Minibinder mutations against a nuclear transport factor 2 family protein

The target is a nuclear transport factor 2 family protein from Flavobacteriaceae.

Target sequence: MKHLFFIVFSLLCFIGISQNNNNANFIEKKLVTKTIKKYINGSSYNKLDVLEQVFAKEATLYLTIKGDLKIITPKEYVAFFKGEYGQSNGRIGKILSTVIHHDIATATVEILIPDRKLKFIDIFLLRKIENEWKIISKTATMQHL

Starting binder: MSKKMSVKEAFEAKVKQFMEFLKQVQEAREQLISDDDDSSSSSEDIEELEQFLPQQMFQYILQMLLLLLLMKME

Modelled complex:
């Protein structure tokens, strides 16, 4: 029956569109999450090479330093980490959310420092560059617990 | 200009989508494995990707088979 053929064909096209969107989102979410987990590990264990690598070369960080909003580079940021390479500095990271649109993404991360009763919420802006997810900007807020 | 997609064109597009999907999975697998930093976090993400793959392969193969049947009806 010609109507059944059209209905089945239309359903197959619709199903195919939904599948492609879901598949791309799932795969890219794993890759974005990998980049964010590298940030968490690098910053929690003073792995400055790993920490700098997750940022794009011309990335910017908007951080409040001594009450003022400062714009700093990844090189300047990693210099804040003074601990021994591979040793925990007490930071505990948790990914709160990721949102992905093709080759751009956002991520929200909670960083706890229990010994100092501090909590940071980091918001990351990411872009896929040369087939790798890189952080192009970060901002953060701090809360005393 | 909007043109009707034939069943043959839909089949060819589905084959291309399937091949692109397999390429994307392979590239993601390589990226997740190549960075040897924290085995527990990488292992979980790889495991989830490996479970995702066969589920989607089945869906692609089923859709291609149905499109082949529709072409036979045309």
């Amino acid at each position: 029956m010609k109507h059944l053929f059209f209905i089945v064909f239309s359903l197959l096209c619709f199903i195919g569109i939904s599948q492609n969107n879901n598949n791309a989102n799932f795969i890219e979410k794993k890759l974005v999450t990998k980049t964010i987990k590298k940030y968490i590990n690098g910053s929690s264990y003073n792995k400055l090479d790993v920490l700098e690598q997750v940022f794009a070369k011309e990335a910017t960080l908007y951080l409040t330093i001594k009450g003022d909003l400062k714009i700093i580079t990844p090189k300047e940021y990693v210099a804040f980490f003074k601990g021994e390479y591979g040793q925990s500095n007490g930071r505990i990271g948790k990914i709160l959310s990721t949102v992905i649109h093709h080759d751009i993404a956002t991520a929200t991360v909670e960083i706890l420092i229990p010994d100092r009763k501090l909590k940071f919420i980091d918001i990351f802006l990411l872009r896929k560059i040369e087939n790798e997810w890189k952080i192009i900007s970060k901002t953060a807020t701090m809360q005393h617990l | 200009m909007s043109k009707k997609m034939s069943v043959k064109e839909a089949f060819e597009a589905k084959v291309k989508q399937f091949m692109e999907f397999l390429k994307q999975v392979q590239e993601a697998r390589e990226q997740l494995i190549s960075d040897d930093d924290d085995s527990s976090s990488s292992s979980e993400d790889i495991e989830e990707l490996e479970q995702f793959l066969p589920q989607q392969m089945f869906q692609y193969i089923l859709q291609m088979l149905l499109l082949l049947l529709l072409m036979k009806m045309e």

All structures and outcomes here come from computed predictions, not from measurements.

Trial 1. Lys14Leu and Phe21Tyr changed helix 1 of the starting binder, the first template (the best design so far). Lys14 had grazed target Gly16 and Gln19, and Phe21 had rested against target Asn23 and Ile27. Together the mutations shifted predicted binding very unfavorably. No reliable complex emerged, leaving the cause unclear.

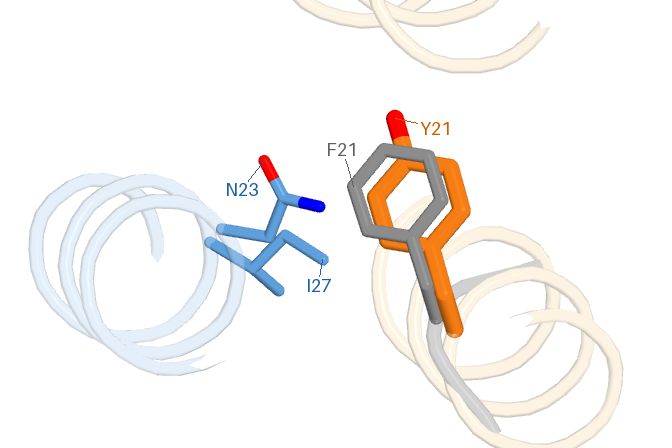
Phe21Tyr beside target Asn23 and Ile27, with the old side chain gray, the new one orange and target residues blue. These views use one predicted model apiece and draw its polar contacts as dashes; a bond that most other predictions lack is treated as absent in the text.

Trial 2. Glu48Met, Leu49Glu and Gln63Arg altered helix 2. Glu48 had formed a salt bridge with target Lys30, Leu49 had brushed target Phe26, and Gln63 had hydrogen-bonded to target Gln19. This form was predicted to perform far worse than the template. Its placement was uncertain, but removing the salt bridge may have contributed.

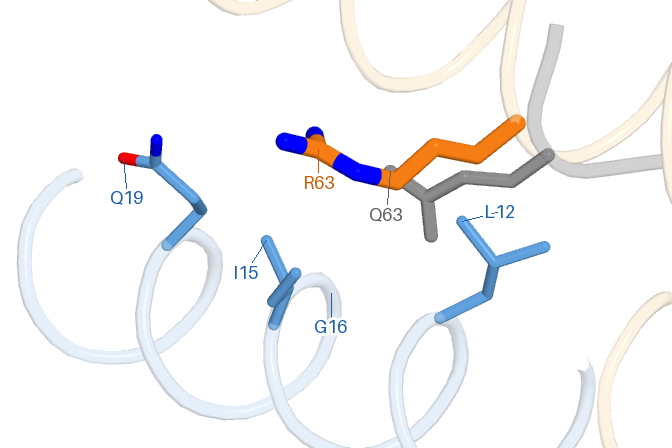
Gln63Arg with target Leu12, Ile15, Gly16 and Gln19.

Trial 3. Gln17Thr, Asp45Trp and Glu48Arg came together. Gln17 had lightly touched target Asn20; both acids had paired with target Lys30, and Asp45 also with target Lys37. The predicted result was a far poorer binder. There was no dependable model, though an arginine facing Lys30 could have introduced repulsion.

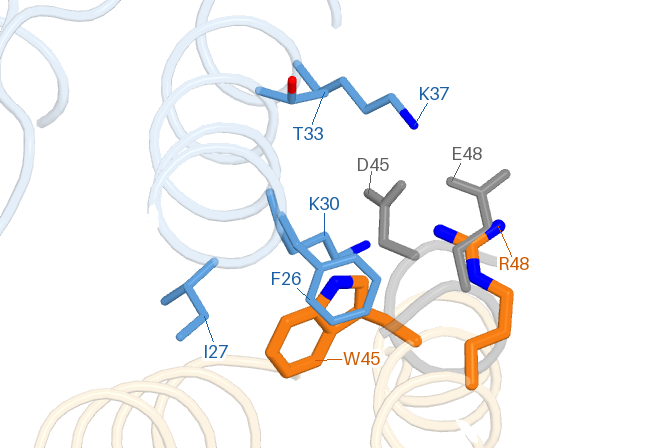
Asp45Trp and Glu48Arg with target Phe26, Ile27, Lys30, Thr33 and Lys37.

Trial 4. Asp45Leu replaced the helix 2 acid that bridged target Lys30 and Lys37. Taken alone, it was predicted to bind more tightly, and the variant became the template. Leu45 lay against target Thr33 and Lys34, while binder Glu44 took over the pairing with Lys37. Leucine probably suited the threonine methyl and the lysine's hydrocarbon stem, with a neighbor making up for the lost charge.

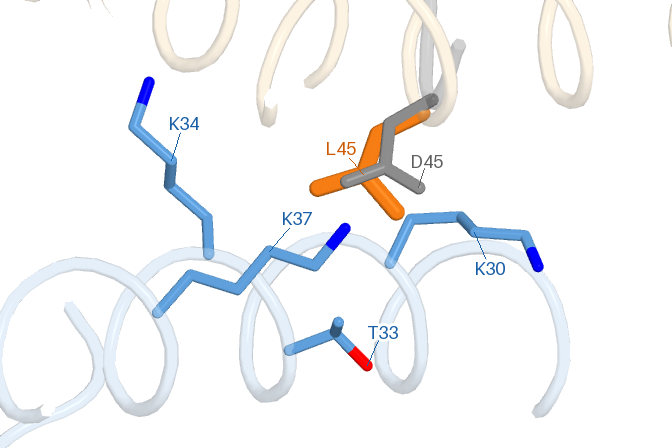
Asp45Leu with target Lys30, Thr33, Lys34 and Lys37.

Trial 5. Phe21Trp was combined with Asp35Pro, in the loop between the helices. Phe21 had touched target Asn23 and Ile27, and Asp35 had salt-bridged target Lys34 and Lys38. The pair shifted predicted binding unfavorably. Trp21 reached only Asn23, Pro35 made no lasting contact, and binder Gln17 and Tyr60 lost their hydrogen bonds to target Asn20. Either mutation could have disturbed the fit.

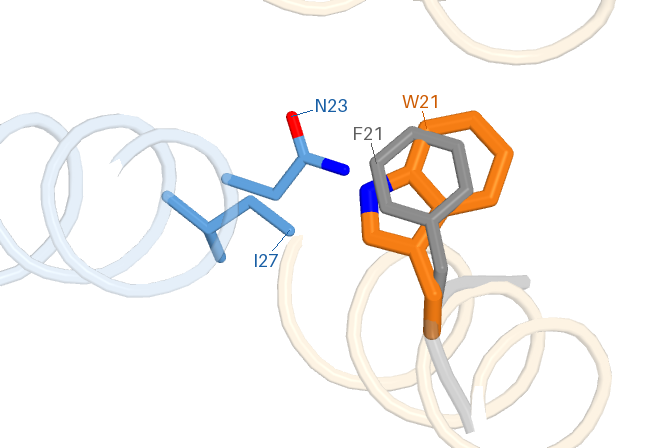
Phe21Trp with target Asn23 and Ile27.

Trial 6. Asp35Asn removed the charge that paired with target Lys34 and Lys38. This form was predicted to perform on a par with the template and was not kept. Asn35 only skimmed Lys38, suggesting that these salt bridges were dispensable.

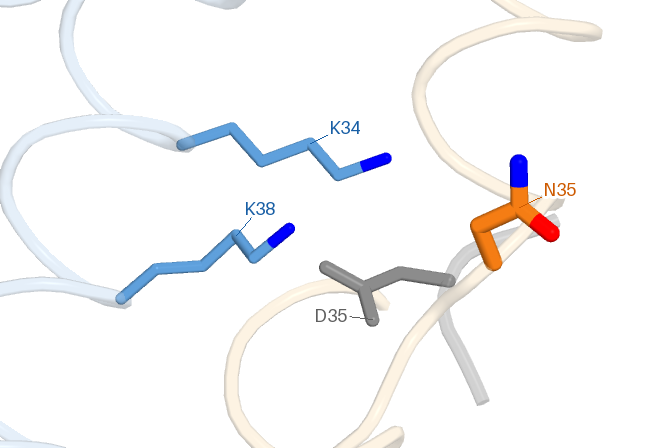
Asp35Asn with target Lys34 and Lys38.

Trial 7. Asp35Tyr replaced the same acid, while Leu45Asp removed the leucine lying on target Thr33 and Lys34. The predicted result was a poorer binder. Tyr35 leaned on target Lys38 and Val50. Asp45 regained its original salt bridges, and binder Glu44 lost target Lys37. Undoing trial 4 could explain the decline, so the tyrosine's effect remained unknown.

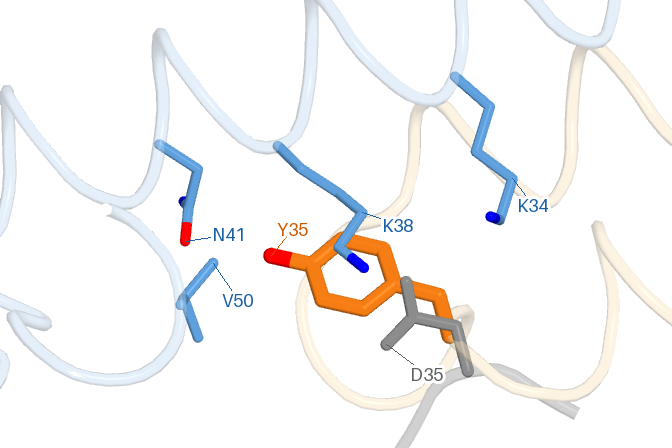
Asp35Tyr with target Lys34, Lys38, Asn41 and Val50.

Trial 8. Ser42Asp changed a helix 2 residue hydrogen-bonded to target Lys34, and Glu74Val changed the last residue, which touched target Phe5. The variant was expected to bind about as tightly as the template, which stayed. Asp42 salt-bridged Lys34 and Val74 still met Phe5, so comparable contacts seemed to replace the old ones.

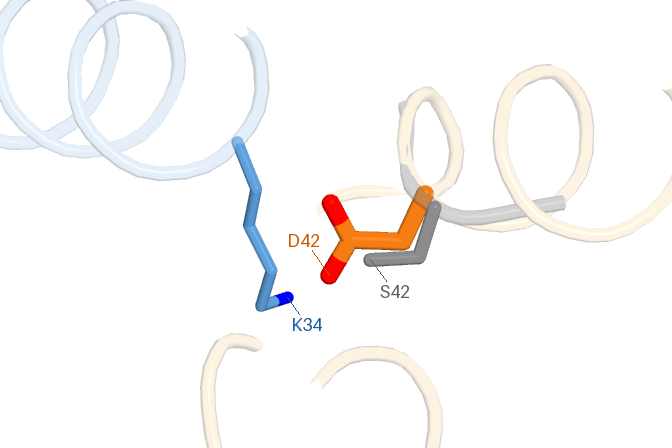
Ser42Asp with target Lys34.

Trial 9. Glu74Met, alone at the position beside target Phe5, left predicted binding about where it was and was not adopted. Met74 kept the contact. A nonpolar side chain apparently added little at this chain end.

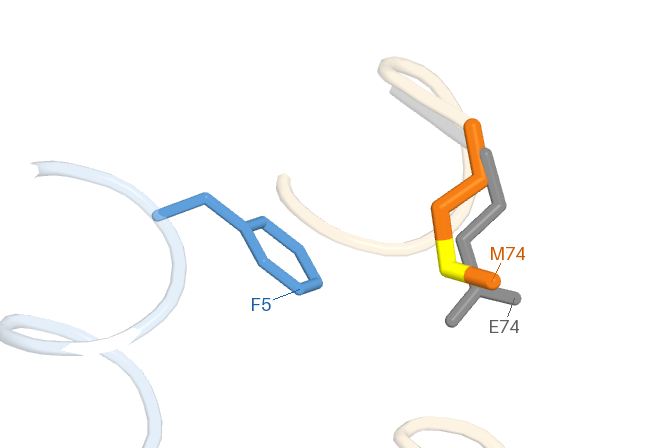
Glu74Met with target Phe5.

Trial 10. Met1Ser, Lys4Asn and Val7Pro altered the N-terminus. Of these residues, only Val7 had steadily touched the target, at Phe5 and Phe9. This form was predicted to perform much like the template and was set aside. Pro7 met both rings, while Ser1 and Asn4 stayed off the interface. Proline was probably tolerated because it sat near the start of helix 1.

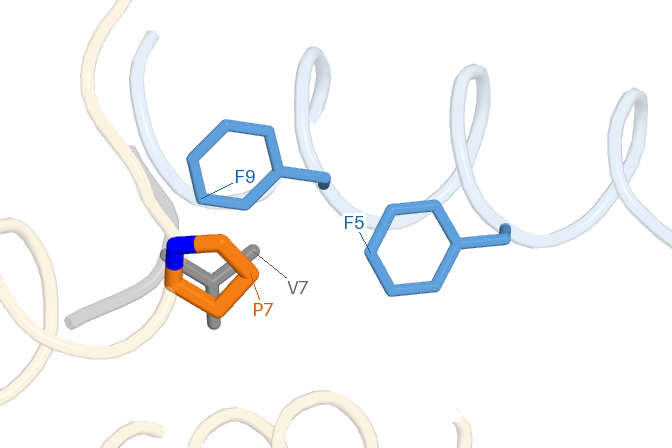
Val7Pro with target Phe5 and Phe9.

Trial 11. Leu67Met changed a helix 2 residue nestled against target Phe9 and Leu12, and Glu74Arg changed the neighbor of target Phe5. The binder was predicted to be essentially unchanged, and the template stayed. Met67 retained only Leu12, Arg74 still touched Phe5, and binder Val25 picked up target Ile27. The nonpolar loss and gain may have balanced.

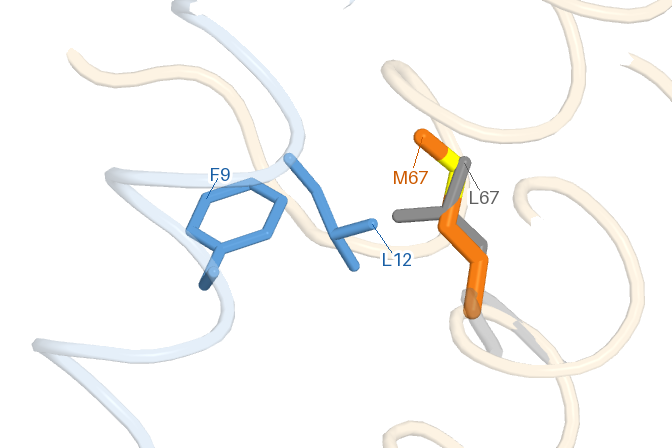
Leu67Met with target Phe9 and Leu12.

Trial 12. Gln17Met, Ser39Pro and Gln59Met were tried together. Gln17 had hydrogen-bonded to target Asn20, Ser39 had no stable contact, and Gln59 had grazed target Gln19. The variant was expected to bind more tightly and became the template. The new side chains made little or no contact, and binder Tyr60 lost its bond to Asn20. However, binder Val25 reached target Ile27, and binder Asp37 hydrogen-bonded to target Asn41 and, through a backbone bond, Lys47. Proline at the start of helix 2 may have organized the adjoining loop, but its effect was not isolated.

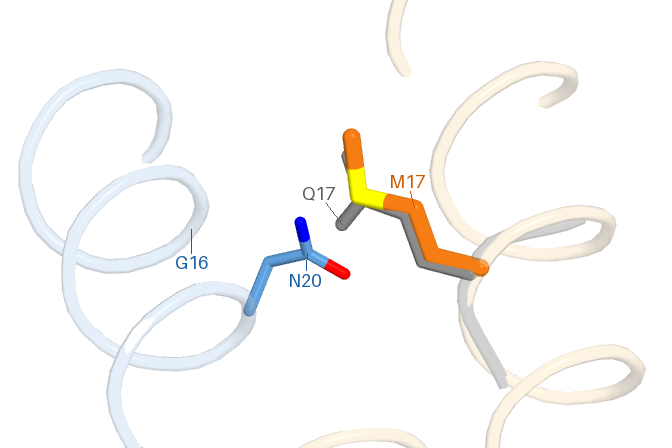
Gln17Met with target Gly16 and Asn20.

Trial 13. Ala13Met and Leu65Lys changed residues away from the interface, while Leu45Asp replaced a contact with target Lys30, Thr33 and Lys34. The set shifted predicted binding unfavorably. Met13 and Lys65 remained out of contact, and Asp45 again bridged target Lys30 and Lys37. Despite new backbone hydrogen bonds elsewhere, binder Val25 lost target Ile27, and binder Asp37 lost Lys34 and Lys38. As in trial 7, removing the leucine was the likely cost.

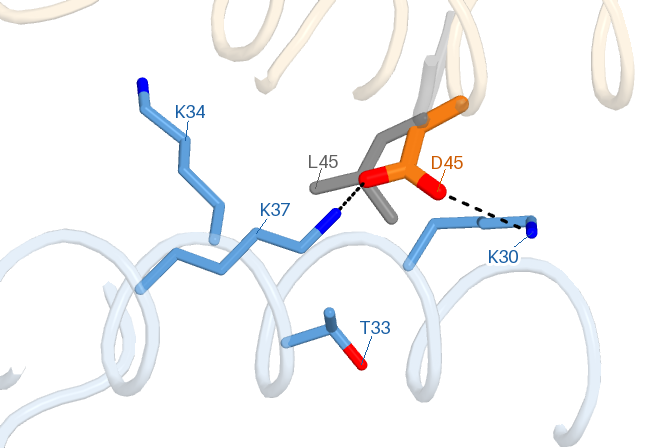
Leu45Asp with target Lys30, Thr33, Lys34 and Lys37.

Trial 14. Ala28Tyr enlarged a helix 1 residue facing target Leu31, and Phe52Leu shrank a helix 2 residue against target Asn23 and Phe26. This form was predicted to perform far worse than the template. No trustworthy complex was obtained; crowding at Leu31 and lost aromatic packing were both plausible causes.

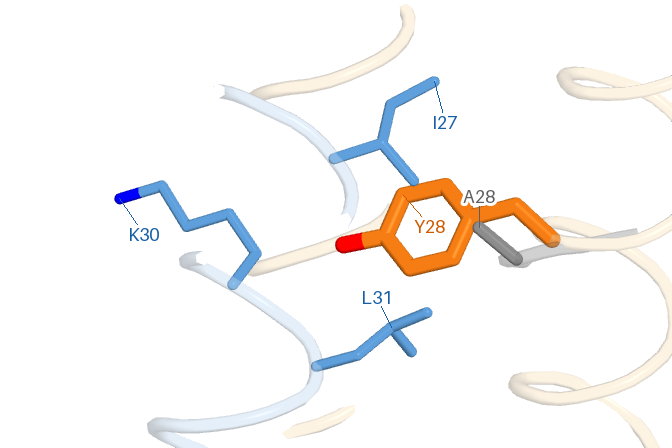
Ala28Tyr with target Ile27, Lys30 and Leu31.

Trial 15. Met17Asp and Val25Ile modified helix 1, where Met17 had brushed target Asn20 and Val25 had touched target Ile27. The predicted result was a better binder, which became the template. Asp17 and binder Tyr60 both hydrogen-bonded to Asn20, and Ile25 kept Ile27, although binder Gln63 lost target Leu12. Restored hydrogen bonding and a larger nonpolar side chain may each have helped.

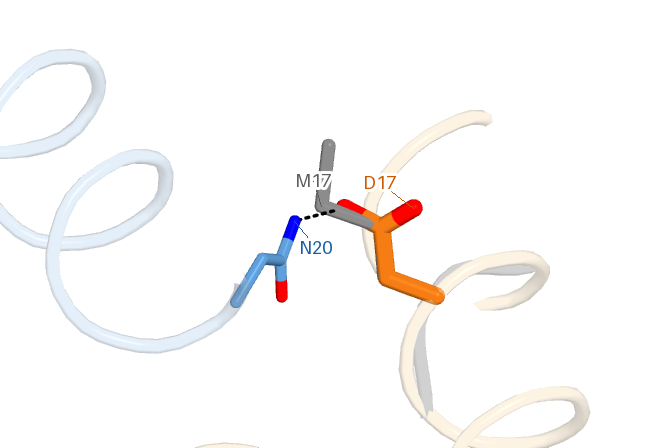
Met17Asp with target Asn20.

Trial 16. Asp35Phe, Met59Gln and Leu67Gly were combined. Asp35 had touched target Lys34 and salt-bridged Lys38, Met59 had skimmed target Gln19, and Leu67 had covered target Phe9 and Leu12. The variant was expected to bind far less tightly. Gln59 still skimmed Gln19, but Phe35 and Gly67 made no lasting contact. Binder Leu66 gained Phe9, while binder Val7 lost target Phe5 and Phe9, and binder Asp37 lost Lys34. Glycine probably stripped the hydrophobic patch and loosened helix 2, though Phe35 may have shared the blame.

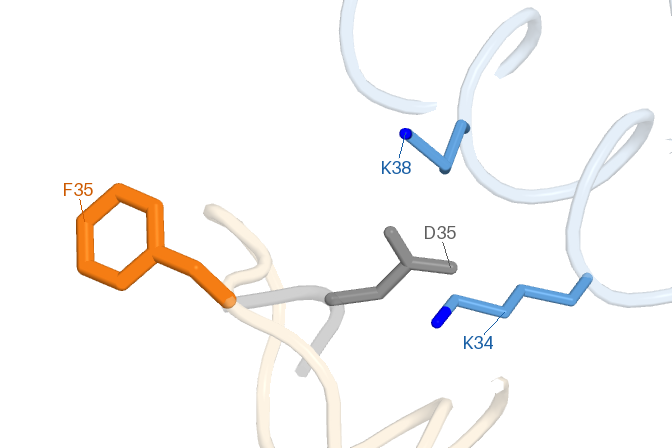
Asp35Phe with target Lys34 and Lys38.

The best design came from trial 15 and carried Gln17Asp, Val25Ile, Ser39Pro, Asp45Leu and Gln59Met. Its interface was confidently modelled, and its predicted binding was far better than that of the starting binder.

Final binder: MSKKMSVKEAFEAKVKDFMEFLKQIQEAREQLISDDDDPSSSSELIEELEQFLPQQMFMYILQMLLLLLLMKME

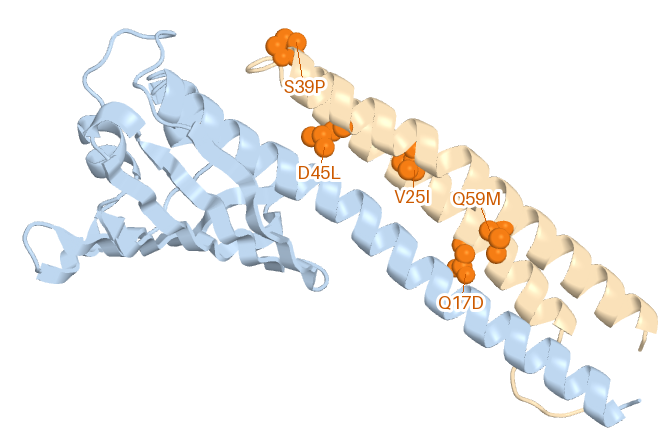
The final complex, with the target pale blue, the binder pale orange and side chains that differ from the start as orange spheres.

The predictions favored a binder that matched successive stretches of the target's helical surface. Nonpolar Val7, Ala10, Leu66, Leu67 and Leu70 covered target Phe5, Val8, Phe9 and Leu12. Polar Asp17, Gln56, Tyr60 and Gln63 hydrogen-bonded to target Gln19, Asn20 and Asn23. Phe21, Ile25, Ala28, Leu32, Leu49 and Phe52 enclosed target Phe26, Ile27 and Leu31. At the lysine-rich stretch, the clearest preference was leucine over aspartate at binder position 45, with acids at 37, 44 and 48 pairing with target Lys34, Lys37 and Lys30.

Binder position 74 tolerated varied side chains, and position 35 accepted asparagine. The predictions argued against removing Glu48, enlarging Phe21 or Ala28, shrinking Phe52, or placing glycine at 67 or proline or an aromatic at 35, although each of these was tested only alongside other mutations.